The target was the beta-barrel assembly-enhancing protease from Bacillota.

Target sequence: MSFVEALERKLDQLMKEPDHPQTFNHIGVLLYQMKDLQAAAMYFQRAYQLNPLNEDVLYNYASLLYQQGEFQQAIPIYKAYLALNENDIEMIQKLGDCYYHLGEYESAGKMYEALQKYREENL

Starting nanobody binder, numbered sequentially along the chain: QVQLVESGGGLVQPGGSLRLSCAASGRIASGYAINWVRQPPGKGLEWVSGILWFDDITVYADSVEGRFTIIRDNDKKMVYLQMTSLKTEDTAVYYCAKDNNFGIPGASGLDSEGQGTQVTVSS

Here is the predicted structure of the unmutated complex.
């Protein structure tokens, strides 16, 4: 099937179950693959509002906010993800990068120091 | 660190069959899409097929629909491209990538692209 057909099926599911957070998350993924990043963000945001502890939703939403340059909005989502996945070095890096982009260099530096200590201890 | 590694390419005659493999290592969020893209000799990248990590939704370019099948094995973290009825125009380097990027594989900003696998269809 096409991405449009897949999206139509997910939208039909949402009409039958309007508050299902994974359906919003799945629609967000389809829209992202179709390069409609603004619409994808709206659906990920809704999935996050309905289930703010879902790791896939947190990952997808933070990653998209970061890609859009919405660093201030991405920070709390990355922090929520890291509360569930404390040693995810890629997400620690992304959180540090968010702070760096905002000129919050002390906070960025703390994240980068944590990464460097992790790498040294695992070399 | 997410990494995607392609394999299974080779030389086949027109009308032949071949199965490409994409091995994923590291963390994979369940909301990912995995795509096959190809680069024919002297041409740009062309999207071939995609699979969403939810609901086994598969998508195909018109040029390959009915001939190619994308398959996912979650337990092995593998995605396959089963190609049949191969044509000389299917000759390309094939890559797998996390997003539907018609540009260079790995534009998603993760270590998600490999060197590709060569498929040559020649009589």
């Amino acid at each position: 099937m096409s991405f449009v057909e897949a999206l139509e099926r997910k939208l039909d599911q949402l009409m039958k179950e309007p508050d299902h957070p994974q359906t919003f998350n799945h629609i967000g993924v389809l829209l992202y693959q179709m390069k409609d990043l603004q619409a994808a963000a709206m659906y990920f945001q809704r999935a996050y509002q309905l289930n703010p502890l879902n790791e896939d939703v947190l990952y997808n939403y933070a990653s998209l906010l970061y890609q859009q340059g919405e660093f201030q909005q991405a920070i709390p989502i990355y922090k929520a993800y890291l509360a569930l996945n404390e040693n995810d070095i890629e997400m620690i890096q992304k959180l540090g990068d968010c702070y760096y982009h905002l000129g919050e260099y002390e906070s960025a530096g703390k994240m980068y120091e944590a990464l460097q200590k992790y790498r040294e201890e695992n070399l | 660190q997410v990494q995607l590694v392609e394999s299974g390419g080779g030389l086949v005659q027109p009308g032949g069959s071949l199965r490409l493999s994409c091995a994923a290592s590291g963390r994979i969020a369940s909301g990912y899409a995995i795509n096959w893209v190809r680069q024919p000799p002297g041409k740009g990248l062309e999207w071939v097929s995609g699979i969403l990590w939810f609901d086994d939704i598969t998508v195909y370019a018109d040029s390959v629909e009915g001939r190619f099948t994308i398959i996912r094995d979650n337990d092995k973290k593998m995605v396959y491209l089963q190609m049949t009825s191969l044509k000389t125009e299917d000759t390309a380097v094939y890559y797998c990538a996390k997003d539907n990027n018609f540009g260079i594989p790995g534009a998603s900003g993760l270590d998600s692209e490999g060197q590709g696998t060569q498929v040559t269809v020649s009589s």

All structures and outcomes were computed, with nothing measured in a laboratory.

## Trial 1: N100D

Calculations indicated that N100D disfavored complex formation. Binder N100 had made a backbone hydrogen bond to target Q33, whereas the variant could not be placed reliably on the target. Aspartate has the same backbone and nearly the same shape, so its negative charge may have been unwelcome in this particular background. The starting sequence remained the working design.

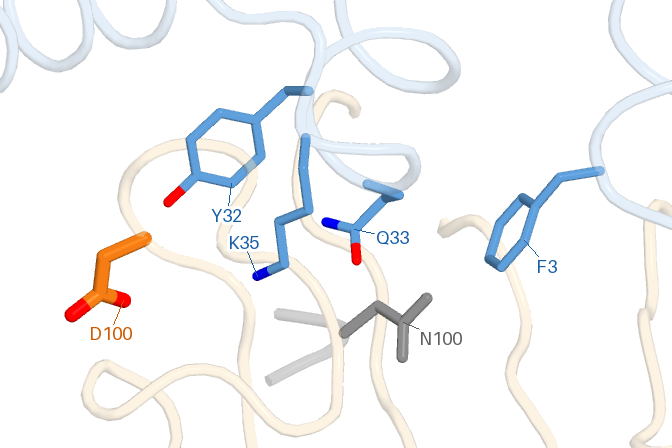
N100D overlaid on the earlier pose, with the old side chain gray, the new one orange and target F3, Y32, Q33 and K35 blue. Here and below, any dashes link polar atoms that lie close in one sampled model; the text goes by what most predictions agree on, which may be fewer bonds.

## Trial 2: T58G/V59A

With T58G/V59A, recognition of the target was predicted to deteriorate. Binder T58 had paired its backbone with that of target M1, and V59 had rested against target S2 and F3. The variant gave no dependable binding geometry and was set aside. Glycine may have loosened the backbone, or alanine may have offered too little nonpolar surface.

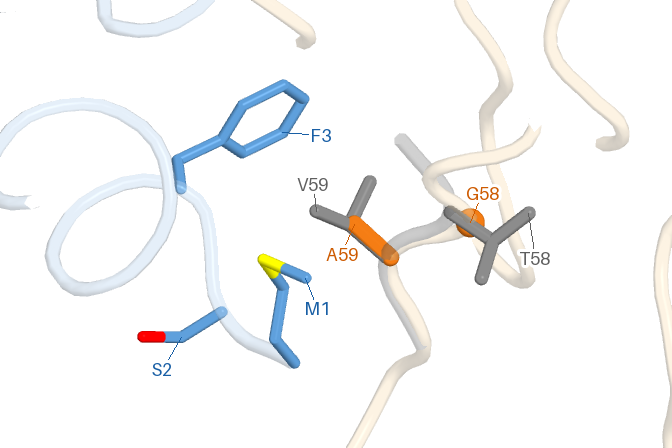
T58G/V59A overlaid on the earlier pose, beside target M1, S2 and F3.

## Trial 3: Y32N

When Y32N was applied to the binder, modelled binding went down. The tyrosine had both hydrogen-bonded to target Y59 and lain against it. Asparagine retains a polar group but has no ring, suggesting that the packing mattered, although the variant's placement was too uncertain to show this. The edit was dropped.

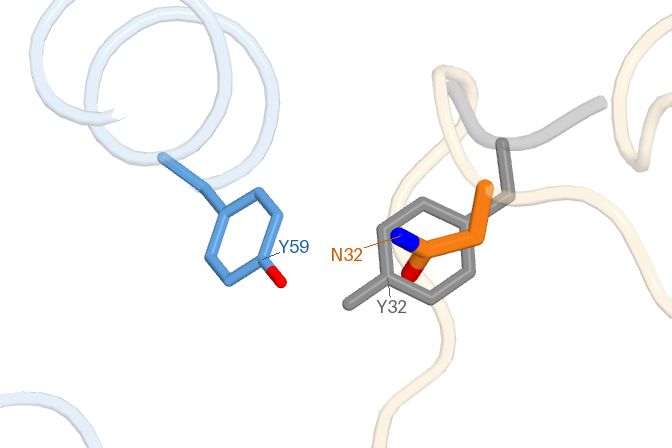
Binder edit Y32N beside target Y59.

## Trial 4: R27F/L110H

The computed interaction between the target and the R27F/L110H variant was essentially unaffected. Binder position 27 traded a hydrogen bond to target N85 for packing against target E55, D56 and Y81, while position 110 made no lasting contact in either form. Binder S30 gained hydrogen bonds to target N25 and N60, and the binder's G31 backbone also reached N60. These gains brought no net advantage, and neither edit was kept.

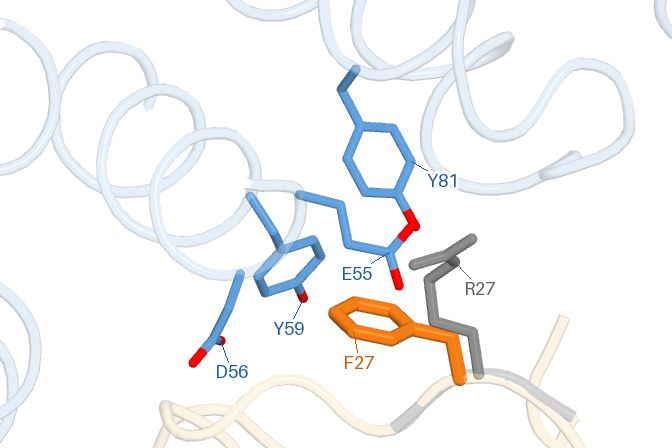
R27F near target E55, D56, Y59 and Y81, with the old binder overlaid on the new pose.

## Trial 5: N100S

With the binder carrying N100S, its affinity was expected to hold steady. The backbone hydrogen bond to target Q33 disappeared, and the serine only grazed target Y32. That bond therefore seemed dispensable in this setting. The working design retained N100.

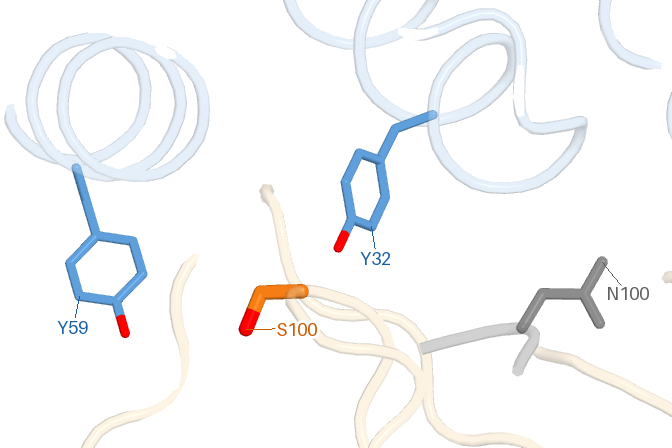
N100S near target Y32 and Y59, with the old binder overlaid on the new pose.

## Trial 6: A33V/D55E

Calculations indicated that A33V/D55E strongly favored complex formation. Binder A33 had packed against target Q33, which the valine only brushed. Binder D55 had formed a salt bridge with target K10, whereas the longer glutamate lay against target M1.

Elsewhere, binder S30 gained a hydrogen bond to target N60, and binder F54 and N100 met target L30 and Y32, respectively, while binder V59 left target F3. The benefit may have come from this wider resettling and could not be assigned to either edit alone. Both entered the working design.

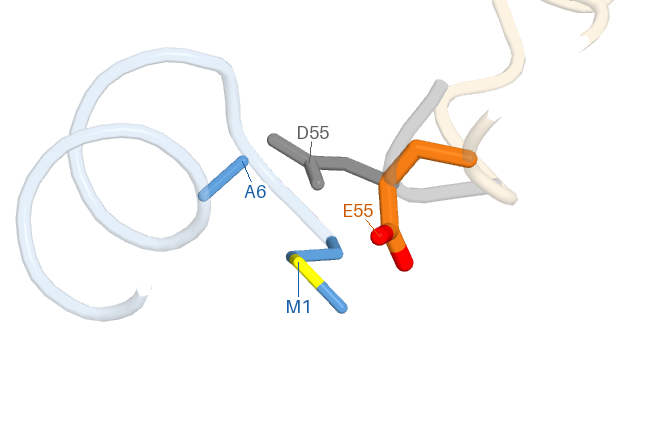
D55E near target M1 and A6, with the old binder overlaid on the new pose.

## Trial 7: F102V

With F102V, predicted recognition of the target deteriorated. Binder F102 had packed against target F3. Valine kept that contact and added packing and a backbone hydrogen bond with target Q33, while binder D56 paired its backbone with that of target M1. These contacts did not explain the decline, though an aromatic ring may have suited target F3 better. F102 stayed.

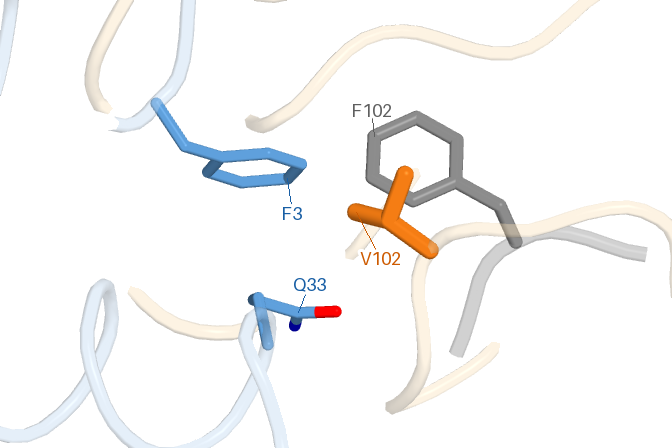
F102V beside target F3 and Q33.

## Trial 8: V33F

When V33F was applied, computed binding went down. Where valine had scarcely reached target Q33, phenylalanine pressed against both Q33 and target F3. Binder F102 shifted from F3 to target Y32, and binder N100 lost its contacts with target Y32 and Q33. New backbone hydrogen bonds from binder D56 and N101 did not compensate. The large ring probably displaced useful neighbors, and V33 was retained.

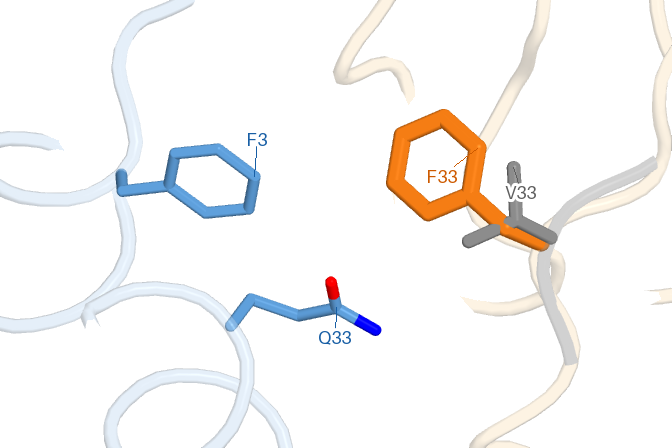
V33F beside target F3 and Q33.

## Trial 9: S30Q

The modelled interaction between the target and the S30Q variant suffered. Binder S30 had hydrogen-bonded to target D56 and N60, with its backbone also engaging D56. Glutamine found no stable partner, and binder N100 lost its packing against target Y32. This polar site apparently needed a short side chain that could bond close to the backbone, so serine stayed.

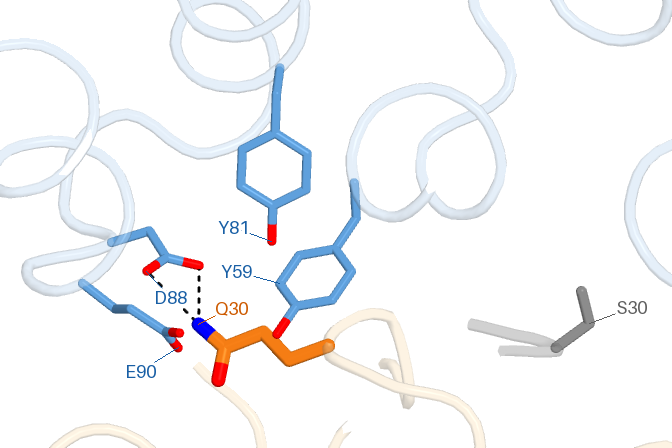
S30Q near target Y59, Y81, D88 and E90, with the old binder overlaid on the new pose.

## Trial 10: Y32D

With the binder carrying Y32D, its predicted affinity fell sharply. The hydrogen bond and packing with target Y59 dwindled to a glancing contact. Binder N100 lost its hold on target Y32 and Q33, and binder F102 moved from target F3 to target Y32, although binder R27 gained bonds to target Y81 and D88. Losing the ring probably hurt, perhaps compounded by a negative charge near target E90. The edit was discarded.

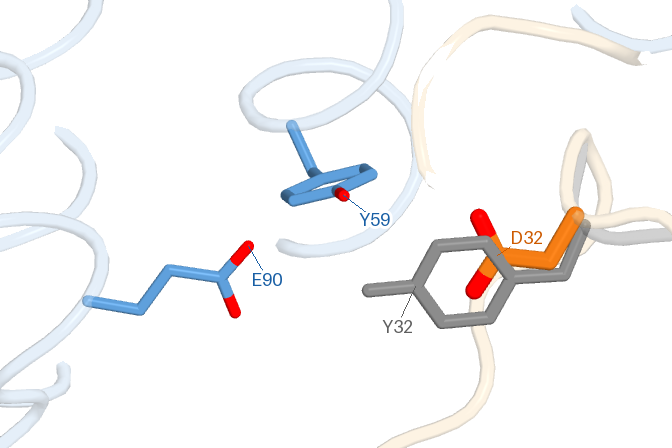
Binder edit Y32D beside target Y59 and E90.

## Trial 11: F54Y/I57T

Calculations indicated that F54Y/I57T strongly disfavored complex formation. Binder F54 had nestled against target H26, V29 and L30, and binder I57 against target F3 and A6. No trustworthy arrangement emerged for the variant. Each edit brought a hydroxyl to a largely nonpolar helical surface, where burying it was probably costly, but their effects could not be separated. Neither was kept.

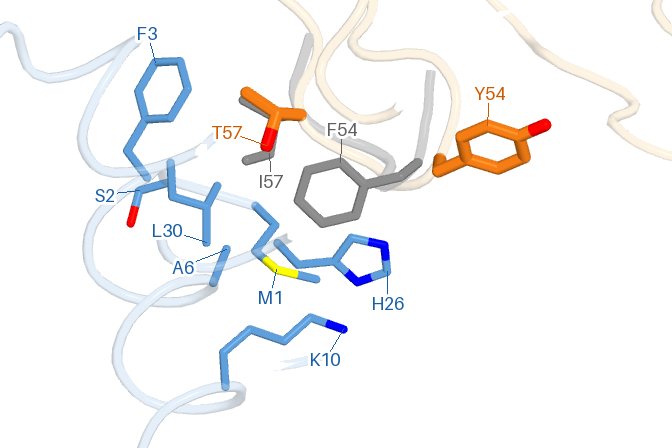
F54Y/I57T overlaid on the earlier pose, with target residues including F3, A6, H26 and L30.

## Trial 12: F54V/D56L

With F54V/D56L, recognition was expected to deteriorate. Valine preserved the contacts with target H26 and V29 but no longer reached L30, while binder position 56 only skimmed target M1 before and after. Added contacts from binder L52 and E55, including the latter's salt bridge to target K10, did not make up the difference. Reduced nonpolar coverage at position 54 was a plausible cause, though it was not tested alone. Both edits were dropped.

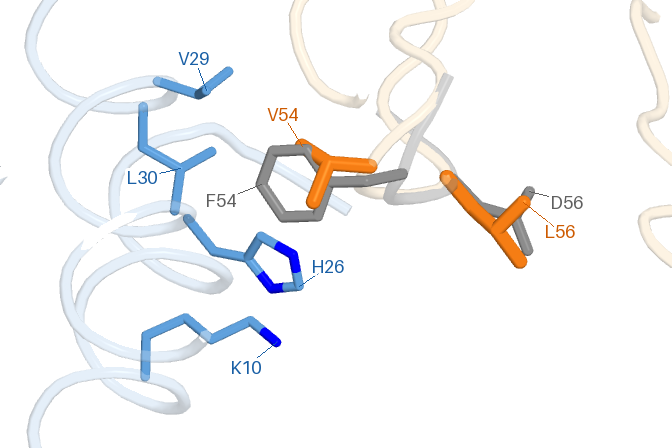
F54V/D56L beside target K10, H26, V29 and L30.

## Trial 13: Y32H

When Y32H was applied to the binder, modelled binding went up greatly. Like tyrosine, histidine both packed against target Y59 and hydrogen-bonded to it, and the only other change was that binder N100 stopped packing against target Y32. The contacts thus did not account for the gain. The smaller ring, with its own hydrogen-bonding nitrogens, may have served both roles with better geometry. Y32H joined the working design.

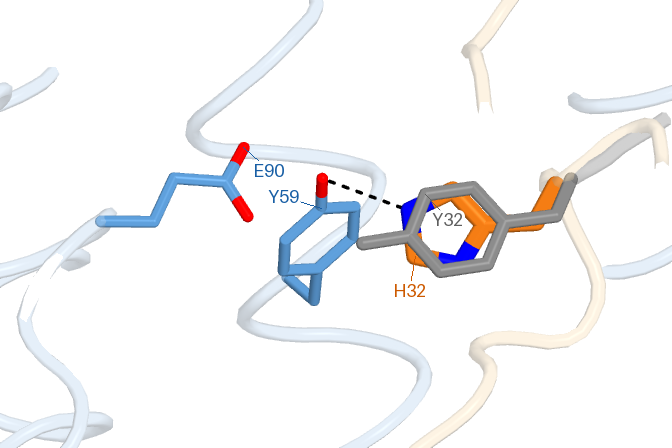
Binder edit Y32H beside target Y59 and E90.

## Trial 14: H32F/N101D

The predicted interaction between the target and the H32F/N101D variant suffered severely. Phenylalanine still lay against target Y59 but could not hydrogen-bond to it. Binder N101 had bonded to and packed against target Y32, whereas aspartate only brushed that residue and target Q67. Either loss, or the new charge, could have been responsible. The working design was unchanged.

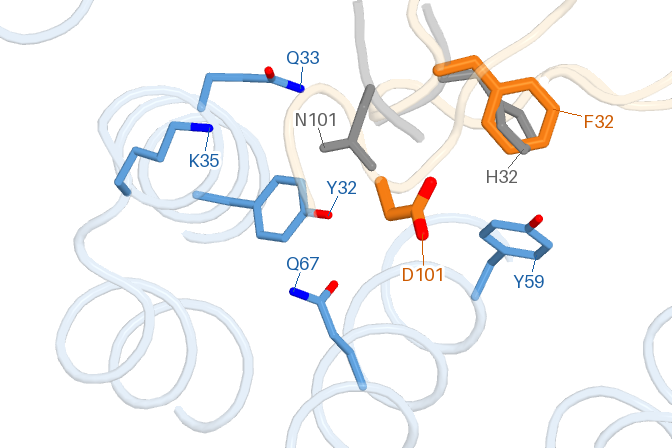
H32F/N101D beside target Y32, Q33, K35, Y59 and Q67.

## Trial 15: R27A/N101S

With the binder carrying R27A/N101S, its computed affinity held roughly steady. Alanine gave up the arginine's salt bridge to target E55 and hydrogen bond to target N85. Serine kept the hydrogen bond to target Y32, and packing against that ring passed from binder position 101 to N100. As in trial 4, the arginine appeared dispensable, but neither edit was carried forward.

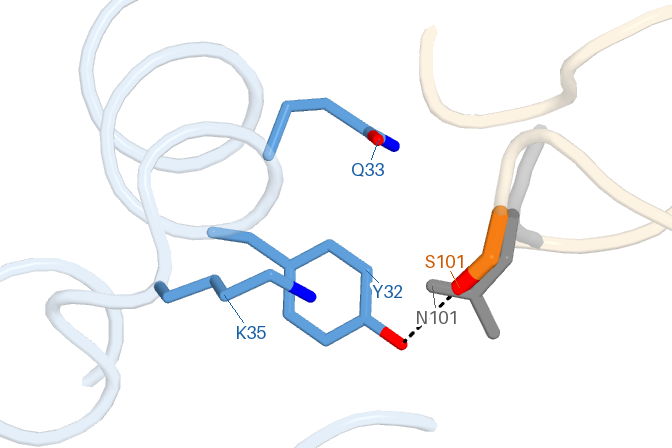
N101S beside target Y32, Q33 and K35.

## Trial 16: E55Y

Calculations indicated that E55Y in the binder disfavored complex formation. Glutamate had rested against target M1, whereas tyrosine covered target H26, V29 and L30 and hydrogen-bonded to the H26 backbone. Binder F54 lost V29 and L30, and binder S30 lost a hydrogen bond to target N25. The new ring seemed to compete for a surface that F54 already served, so glutamate stayed.

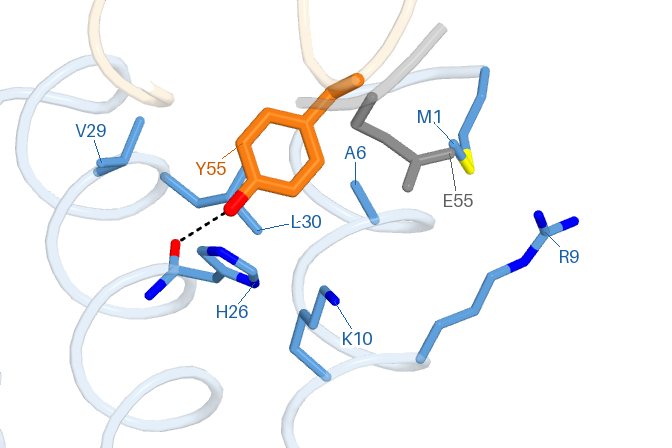
Binder edit E55Y with target residues including M1, H26, V29 and L30.

## Trial 17: A29F

With A29F, recognition of the target was predicted to improve. Alanine had touched only target Y59, while phenylalanine extended across target E55, D56 and Y81 as well. Binder N100 also gained a hydrogen bond to Y59. The ring probably filled available space against these helices without displacing a neighbor. A29F entered the working design.

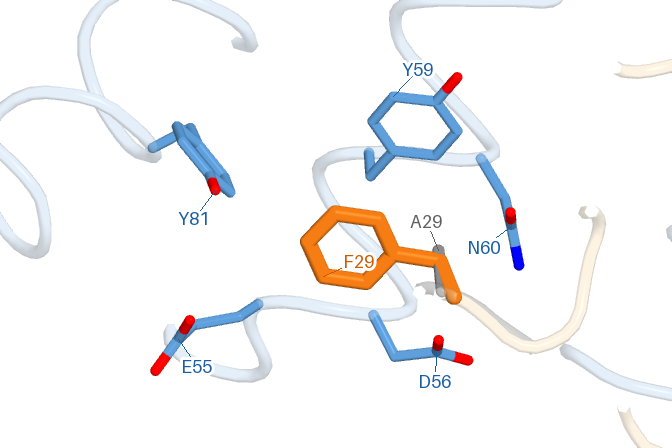
A29F beside target E55, D56, Y59, N60 and Y81.

## Trial 18: N100D

The computed interaction between the target and this N100D variant was essentially unaffected. Aspartate kept the backbone hydrogen bond to target Q33 but lost the bond to target Y59, while binder N101 gained a hydrogen bond to target K35. The same edit had been harmful in trial 1, suggesting that its cost depended on the surrounding interface. N100 was retained.

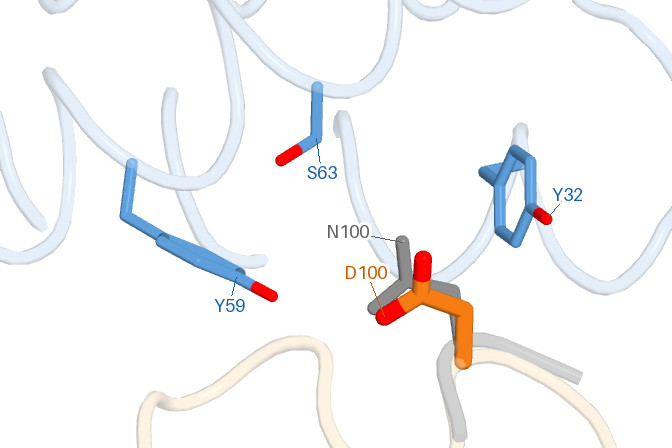
N100D beside target Y32, Y59 and S63.

## The final design

The best design of the series carried A29F/Y32H/A33V/D55E. It ranked far above the start, and its interface was predicted with confidence.

Final sequence: QVQLVESGGGLVQPGGSLRLSCAASGRIFSGHVINWVRQPPGKGLEWVSGILWFEDITVYADSVEGRFTIIRDNDKKMVYLQMTSLKTEDTAVYYCAKDNNFGIPGASGLDSEGQGTQVTVSS

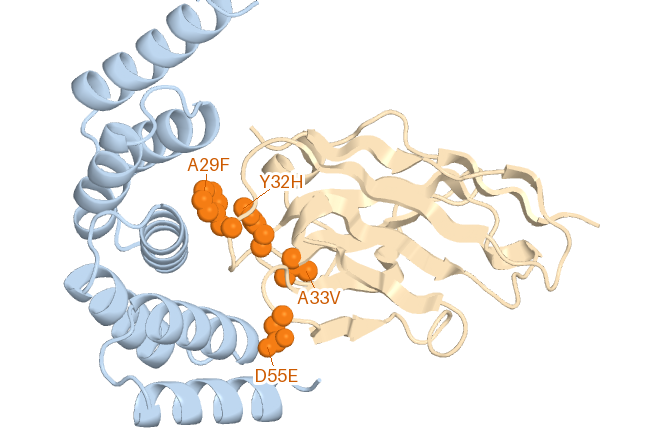
The whole final complex, with the target pale blue, the binder pale orange and the side chains differing from the start as orange spheres.

## What the predictions favored

Around target D56, Y59 and N60, the predictions favored a broad aromatic side chain at binder position 29, a small hydrogen-bonding serine at 30 and a ring capable of hydrogen bonding at 32, with histidine the best tried. Glutamine at 30 and ringless polar residues at 32 were disfavored.

On the target's nonpolar surface, the preferred designs kept binder F54 against H26, V29 and L30, and binder I57 and F102 against F3. Variants that made these side chains smaller or more polar fared worse, although only position 102 was changed alone. Binder V33 and E55 were favored as a pair, with the glutamate finally lying against target M1 and forming a salt bridge to target R9.

Binder positions 100 and 101 supplied polar contacts around target Y32 and Q33, where neutral asparagine or serine appeared safer than aspartate, and position 27 was permissive. Added bulk was favored where it extended the interface, as at binder position 29, and was best avoided at 33 and 55, where new rings appeared to compete with the binder's own F102 and F54.